A minibinder against a Bombyx exonuclease domain-containing protein

The surface that this binder covers centres on one face of a target helix, where small nonpolar side chains lie among a lysine, a glutamine and an arginine. Nearby loops and a tyrosine from a strand complete the patch. The target is an exonuclease domain-containing protein from Bombyx, possibly a single domain of it, and its partner is a helical minibinder of 72 residues.

Target sequence: MADAVSIDCKSIGVESSEGIRNYPASVAIVNEDKICVYNAVINPRNLQISDYRTRFHGIQAQDLSRGLHIKVVRQAVSRILKNCLLVGYDVSRSLRLLGLGHPEDNIRDVSTYHLYTRYKKYNPTLRQLTRSYLSRGLEAPRTAVKDATAAMDLYLKVAEFWEEELLNETDSSECDEDSYYTD

Starting binder sequence: MEPERLREAARELIREGVLPPSPETDAIIEEAVERVLARGLRNPEDARLALEDEVLDAYLQRINPKFRLPRR

Predicted starting complex, target first:
């Protein structure tokens, strides 16, 4: 079984020819023991920042100016994630922010897992999940390390069940990949 | 790709602010160019991408010696 890591990426708002867009401001990667194995702030360099979002994640202008070039951060993250089971809350958003991909079979996104979204009109927030399933708050500032850690705890809480479900799903698809009861 | 084209591509990383201008960066670039040339890649774009990977990996190790790279 591949080693699992949890990723979270915080963003700022930058101006573009198509309006305001999200740009990565920081990234953190946490392992199964909840140890932070990577943490970086990204320097937006020449981009015009429209919203620092400091009120949410605590990152300030001086932190950004001391950050690494996005090419350096992307390289580091890419190397760490290789061959890992990738855990997180809204993983696709973190990957899009960084311009990275990851094999779908190796993604475990707690924001869309059925035990966490069942009976909900909207997907619950990470704060709601941590309160409901971990019996604790998720306090400001919402740093990438905190959120990656919370997502890892949420995954570990259901990991045995989740991974067993996927093994059973694989057995079913071997029997018949397009049957008359697949609606 | 010509050796000089590879060196220029790597120096562009310095001009873009990806890597700092320093003797250490210069050494990283020269070692990476030698390794990429030794691979005998025919496609210039493949050589350029391999060079960028080599340089960035070496730089990551420099700025964080504990950083572990998976085997390529």

However plausible they look, the structures and binding effects described here are all computed, and none has been measured.

In the starting complex, the binder's third helix lays L56, Y59, L60 and I63 against a surface formed by target L68, V72, Q75 and A76. Binder D53 and D57 hydrogen-bond to target Q75, and D57 also forms a salt bridge with target R79. At one end, binder E16 and E52 pair with target K71, while binder V18 rests against target H69 and K71. At the other, a binder loop brings F67 onto target Y38, A76, R79 and I80, and P70 onto target R79. Each design below makes one or two swaps in the current lead, the best binder up to that point.

The first design combines D53→E and D57→E in the third helix, and the pair likely disfavors complex formation. Each side chain keeps its charge and gains a methylene group. The salt bridge from position 57 to target R79 survives, but both hydrogen bonds to target Q75 disappear, and binder P70 comes away from R79. The shorter aspartates may place their carboxylates better for Q75, although the effects of the two swaps cannot be separated. The starting binder remains the lead.

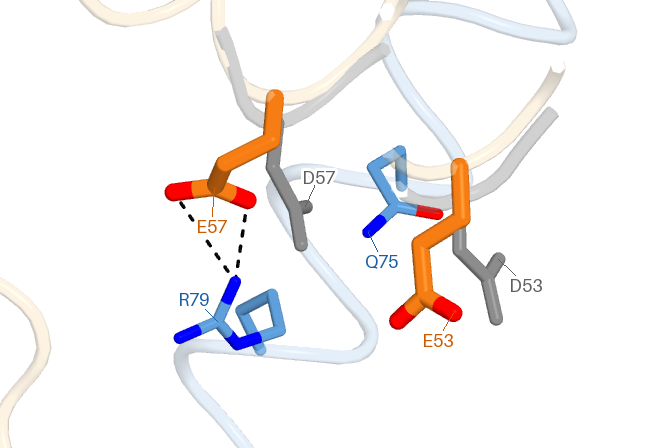
D53→E and D57→E are shown with target Q75 and R79, with old side chains in gray, new ones in orange and target residues in blue. Here and below, any dashes link polar atoms that lie close in one sampled model; the text goes by what most predictions agree on, which may be fewer bonds.

With A10→G in the first helix and L60→I in the third, engagement of the target is predicted to intensify. Position 10 makes no lasting contact with the target as either residue. Isoleucine at 60 meets the same target residues as leucine, V72, Q75 and A76, while binder D53 loses its hydrogen bond to Q75. A side chain that branches nearer the backbone may fit this patch better, but the contacts do not explain the gain or assign it to either swap. Both are carried forward.

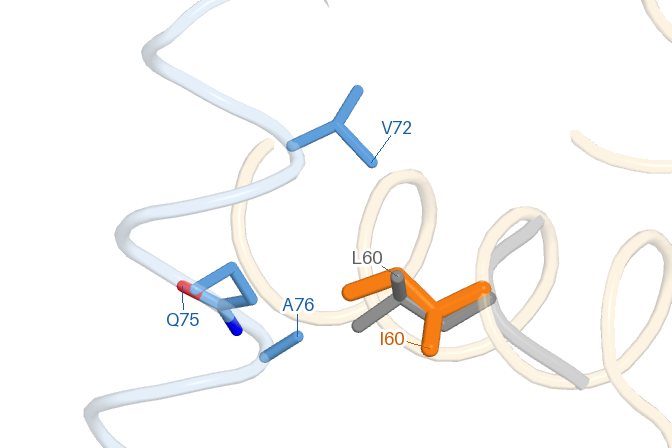
L60→I is shown with target V72, Q75 and A76.

The design carrying E16→R and D53→E seems, in the model, to bind far less strongly than the current lead. Position 16, in the first helix, keeps its backbone hydrogen bond to target R45, but its salt bridge with target K71 gives way to two positive charges side by side. Binder E53 only grazes target Q75 and R79, and binder L56 loses contact with target V72. Repulsion at K71 is the most natural reading, though the second swap may contribute.

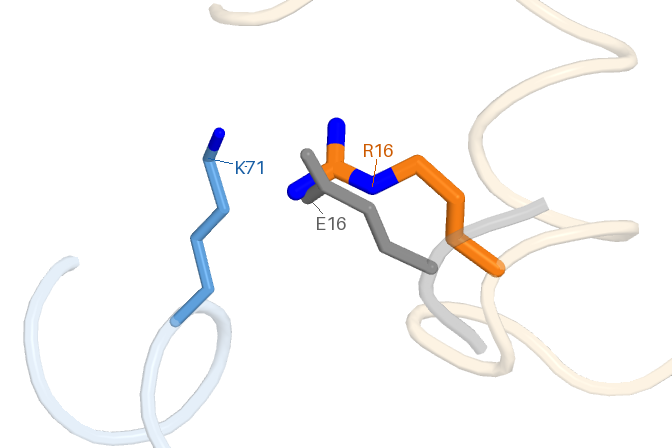
E16→R is shown beside target K71.

On its own, D53→K likely leaves complex formation about unaffected. In the current lead the aspartate only brushes target Q75, and lysine does the same. Tolerance of a full charge reversal suggests that position 53 contributes little in this setting. The swap is not kept.

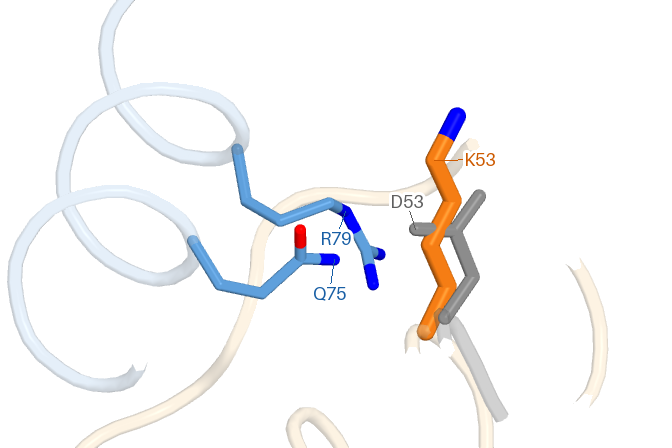
D53→K is shown with target Q75 and R79.

With Y59→H, in the third helix, predicted engagement of the target wanes sharply. The tyrosine lies against target V72, whereas the histidine variant cannot be placed reliably on the target, so its contacts are unknown. A smaller, more polar ring plausibly makes a poorer cover for the valine.

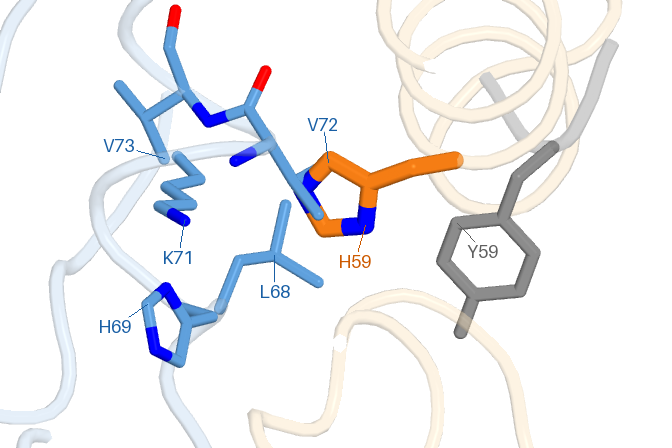
Y59→H, laid onto the earlier design's pose, is shown with target L68, H69, K71, V72 and V73.

The D57→K design is expected to bind far less strongly than the current lead. Aspartate here serves two target residues, hydrogen-bonding to Q75 and pairing with R79, and with lysine no dependable complex emerges. The swap presumably replaces attraction to R79 with repulsion. The contrast with position 53 is instructive: one helical turn apart, the same substitution meets a marginal contact in one place and a salt bridge in the other.

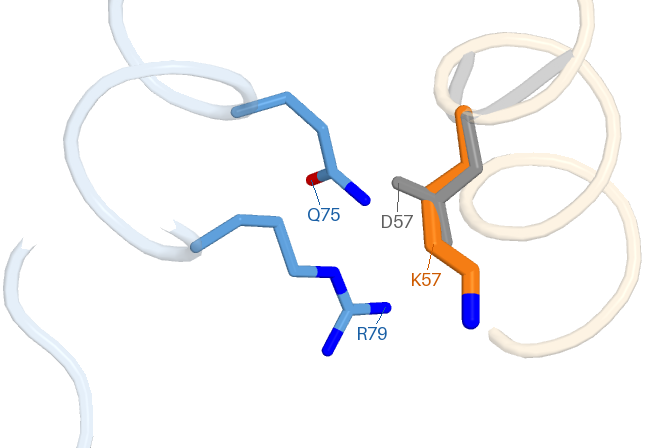
D57→K, superimposed on the earlier design's pose, is shown with target Q75 and R79.

Y59→R likely disfavors complex formation to a large degree. As with histidine, the ring that covers target V72 is replaced and the binder's position becomes uncertain. Arginine has ample length, but it lacks a broad nonpolar face and brings positive charge toward target K71. Both results suggest that this site prefers a large, mostly nonpolar ring, and the lead keeps its tyrosine.

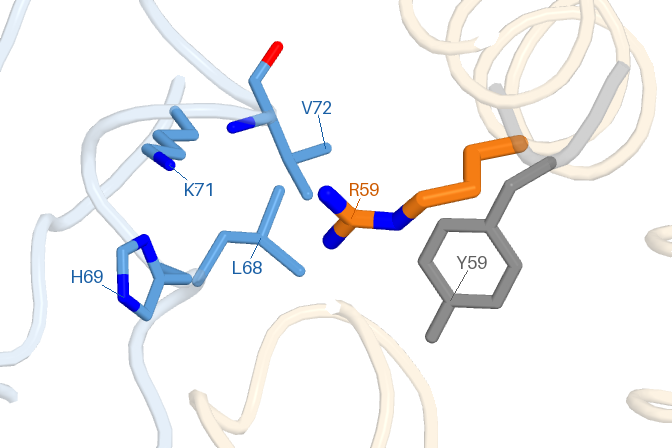
Y59→R, laid onto the earlier design's pose, is shown with target L68, H69, K71 and V72.

After L13→M, in the first helix, modelled engagement of the target persists essentially unchanged. Leucine makes only glancing contact with target K71, and methionine makes no persistent contact at all, as befits a peripheral position. A close approach of like charges, between the binder's terminal R72 and target R79, also disappears without evident benefit. The lead retains leucine.

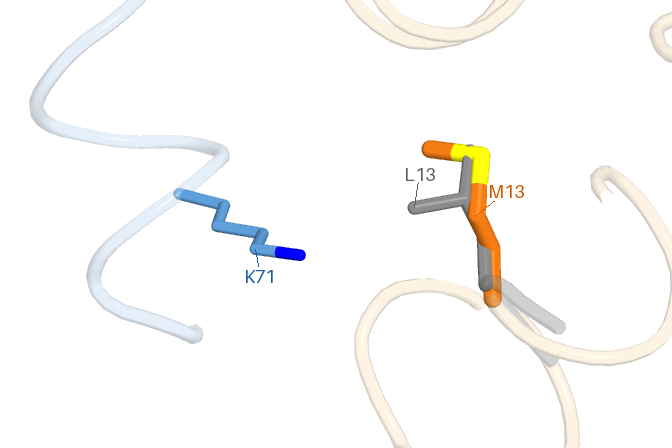
L13→M is shown near target K71.

The L69→P design, altered in the binder's C-terminal loop, is predicted to bind more strongly than the current lead. Leucine leans on target R79, while proline has no regular contact with the target. Binder R72 again ceases to crowd R79, but the same relief brings no gain with L13→M, so it is a doubtful explanation. Proline restricts the backbone and may steady the loop that carries binder F67 and P70, an inference that the contacts cannot confirm. This design becomes the lead.

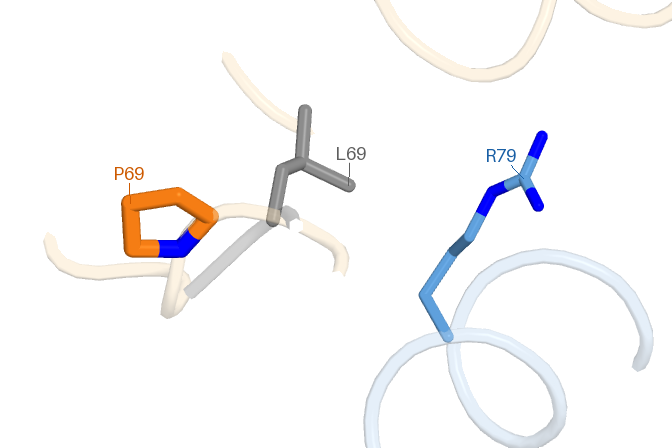
L69→P is shown with target R79.

V18→L, in the loop after the first helix, likely weighs heavily against complex formation. Valine nestles against target H69 and K71, and the leucine variant finds no convincing placement. Both residues are nonpolar, so size and shape are the probable cause: the space that accepts valine may be too shallow for a longer side chain.

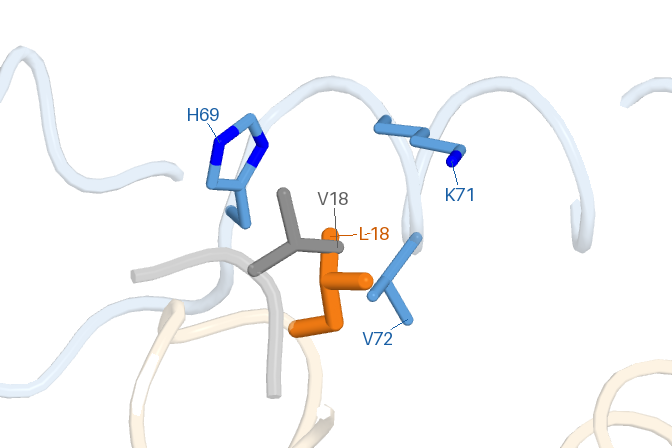
V18→L is shown with target H69, K71 and V72.

When I60→D and F67→W are made together, computed engagement of the target falls steeply. In the lead, I60 covers target V72, Q75 and A76, and F67 covers target Y38, A76, R79 and I80. The variant yields no trustworthy arrangement for comparison. Burying a carboxylate on a largely nonpolar patch is generally costly, and tryptophan may be too bulky for the phenylalanine site, so either swap or both could be responsible.

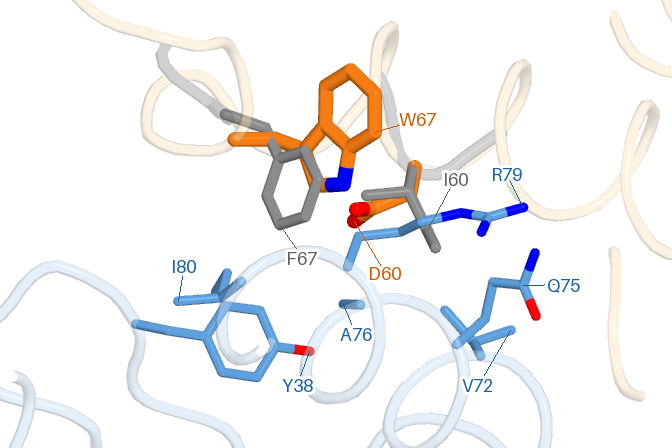
I60→D and F67→W, laid onto the earlier design's pose, are shown with target Y38, V72, Q75, A76, R79 and I80.

It seems from the prediction that the I60→M design binds far less strongly than the current lead. Methionine keeps the contact with target A76 but gives up V72 and Q75, and binder F67 separates from target Y38. Nonpolar character alone is apparently insufficient. Branched leucine and isoleucine both spread across this patch, whereas the flexible, unbranched chain seems to fill it poorly and unsettle the packing nearby.

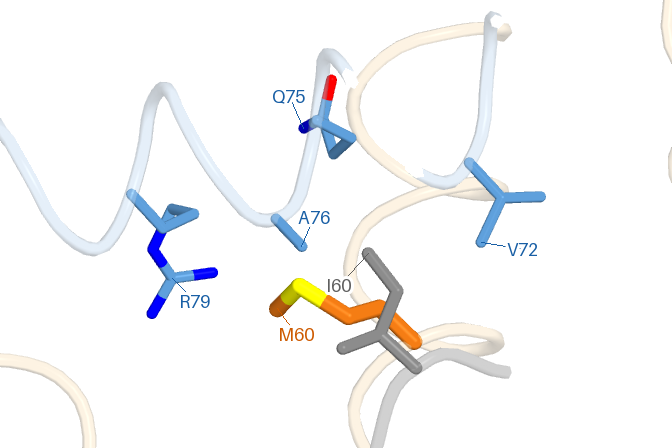
I60→M is shown with target V72, Q75, A76 and R79.

Together, E16→A and D57→E likely make complex formation much less favorable. The model settles on no clear binding mode. Alanine cannot preserve the salt bridge from position 16 to target K71, and glutamate lengthens the side chain that engages target Q75 and R79. Disturbing both charge pairings at once could account for the loss, though neither swap is tested alone.

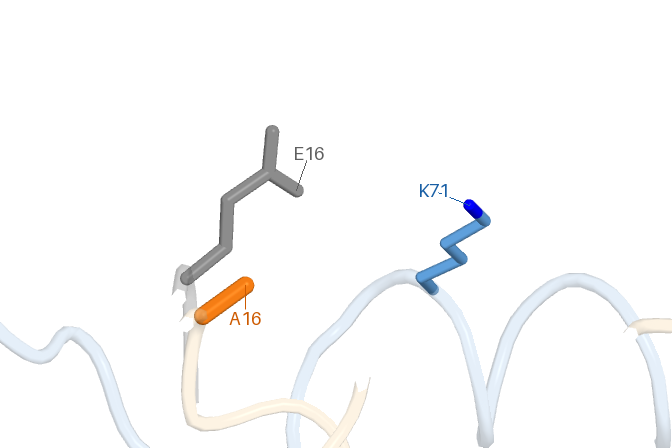
E16→A is shown beside target K71.

With R62→L, in the third helix, engagement of the target is expected to strengthen. Neither residue is in sustained contact with the target, so direct contacts offer no explanation. Leucine might stabilize the binder's own fold, or removing a positive charge might ease the approach to a basic surface. The swap joins the lead.

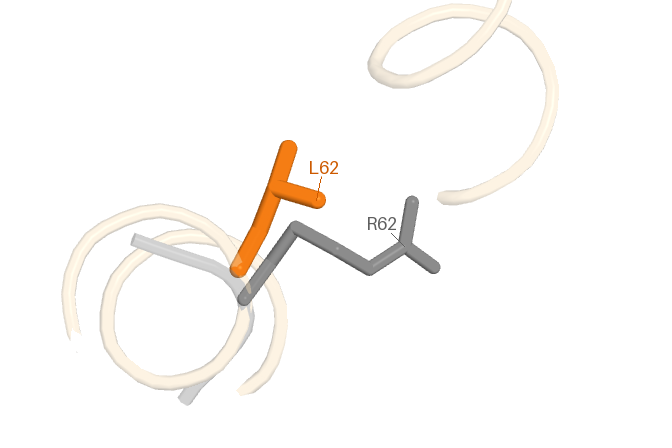
R62→L is shown with no target residue close enough to be drawn.

The design with Y59→F and F67→W is predicted to bind much less strongly than the current lead. Phenylalanine at 59 still rests on target V72. Tryptophan at 67, however, retains only target R79 and loses Y38, A76 and I80. This points to a poor fit for the larger ring, although a cost from removing the tyrosine hydroxyl cannot be excluded. Neither swap is kept.

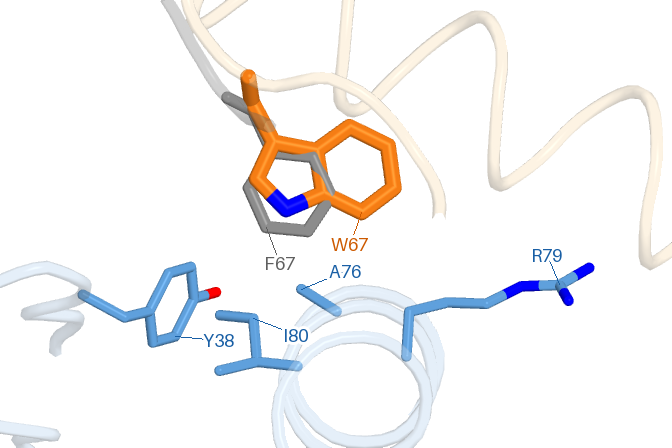
F67→W is shown with target Y38, A76, R79 and I80.

The best design overall carries A10→G, L60→I, R62→L and L69→P. Its predicted binding is far better than that of the starting binder, and its interface is modelled with confidence.

Final binder sequence: MEPERLREAGRELIREGVLPPSPETDAIIEEAVERVLARGLRNPEDARLALEDEVLDAYIQLINPKFRPPRR

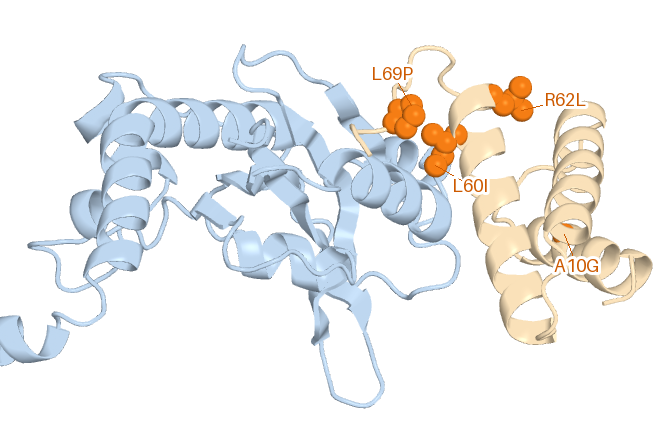
The whole final complex is shown with the target in pale blue, the binder in pale orange and the side chains that differ from the start as orange spheres.

Most of the original interface survives in this complex, and the hydrogen bond from binder D53 to target Q75 is present again. Binder L56 now spans target K71, V72 and Q75, while binder I60 sits on target Q75 and A76. In the tail, binder P70 reaches target I80 as well as R79, and binder R71 forms a salt bridge with target D3.

For this target, the predictions favor a closely fitted nonpolar core flanked by acidic residues. On the binder, that means glutamates at 16 and 52 for target K71, and aspartate at 57 for target Q75 and R79. The favored packing comes from a compact valine at 18, tyrosine at 59, a branched aliphatic residue at 60 and phenylalanine at 67, supported by L56, I63 and P70. Leucine at 62 and proline at 69 are favored without steady target contact, while positions 13 and 53 show some tolerance. The predictions argue against positive charge facing target K71 or R79, histidine or arginine at binder position 59, an unbranched or charged side chain at 60, and added bulk at 18 or, less certainly, at 67.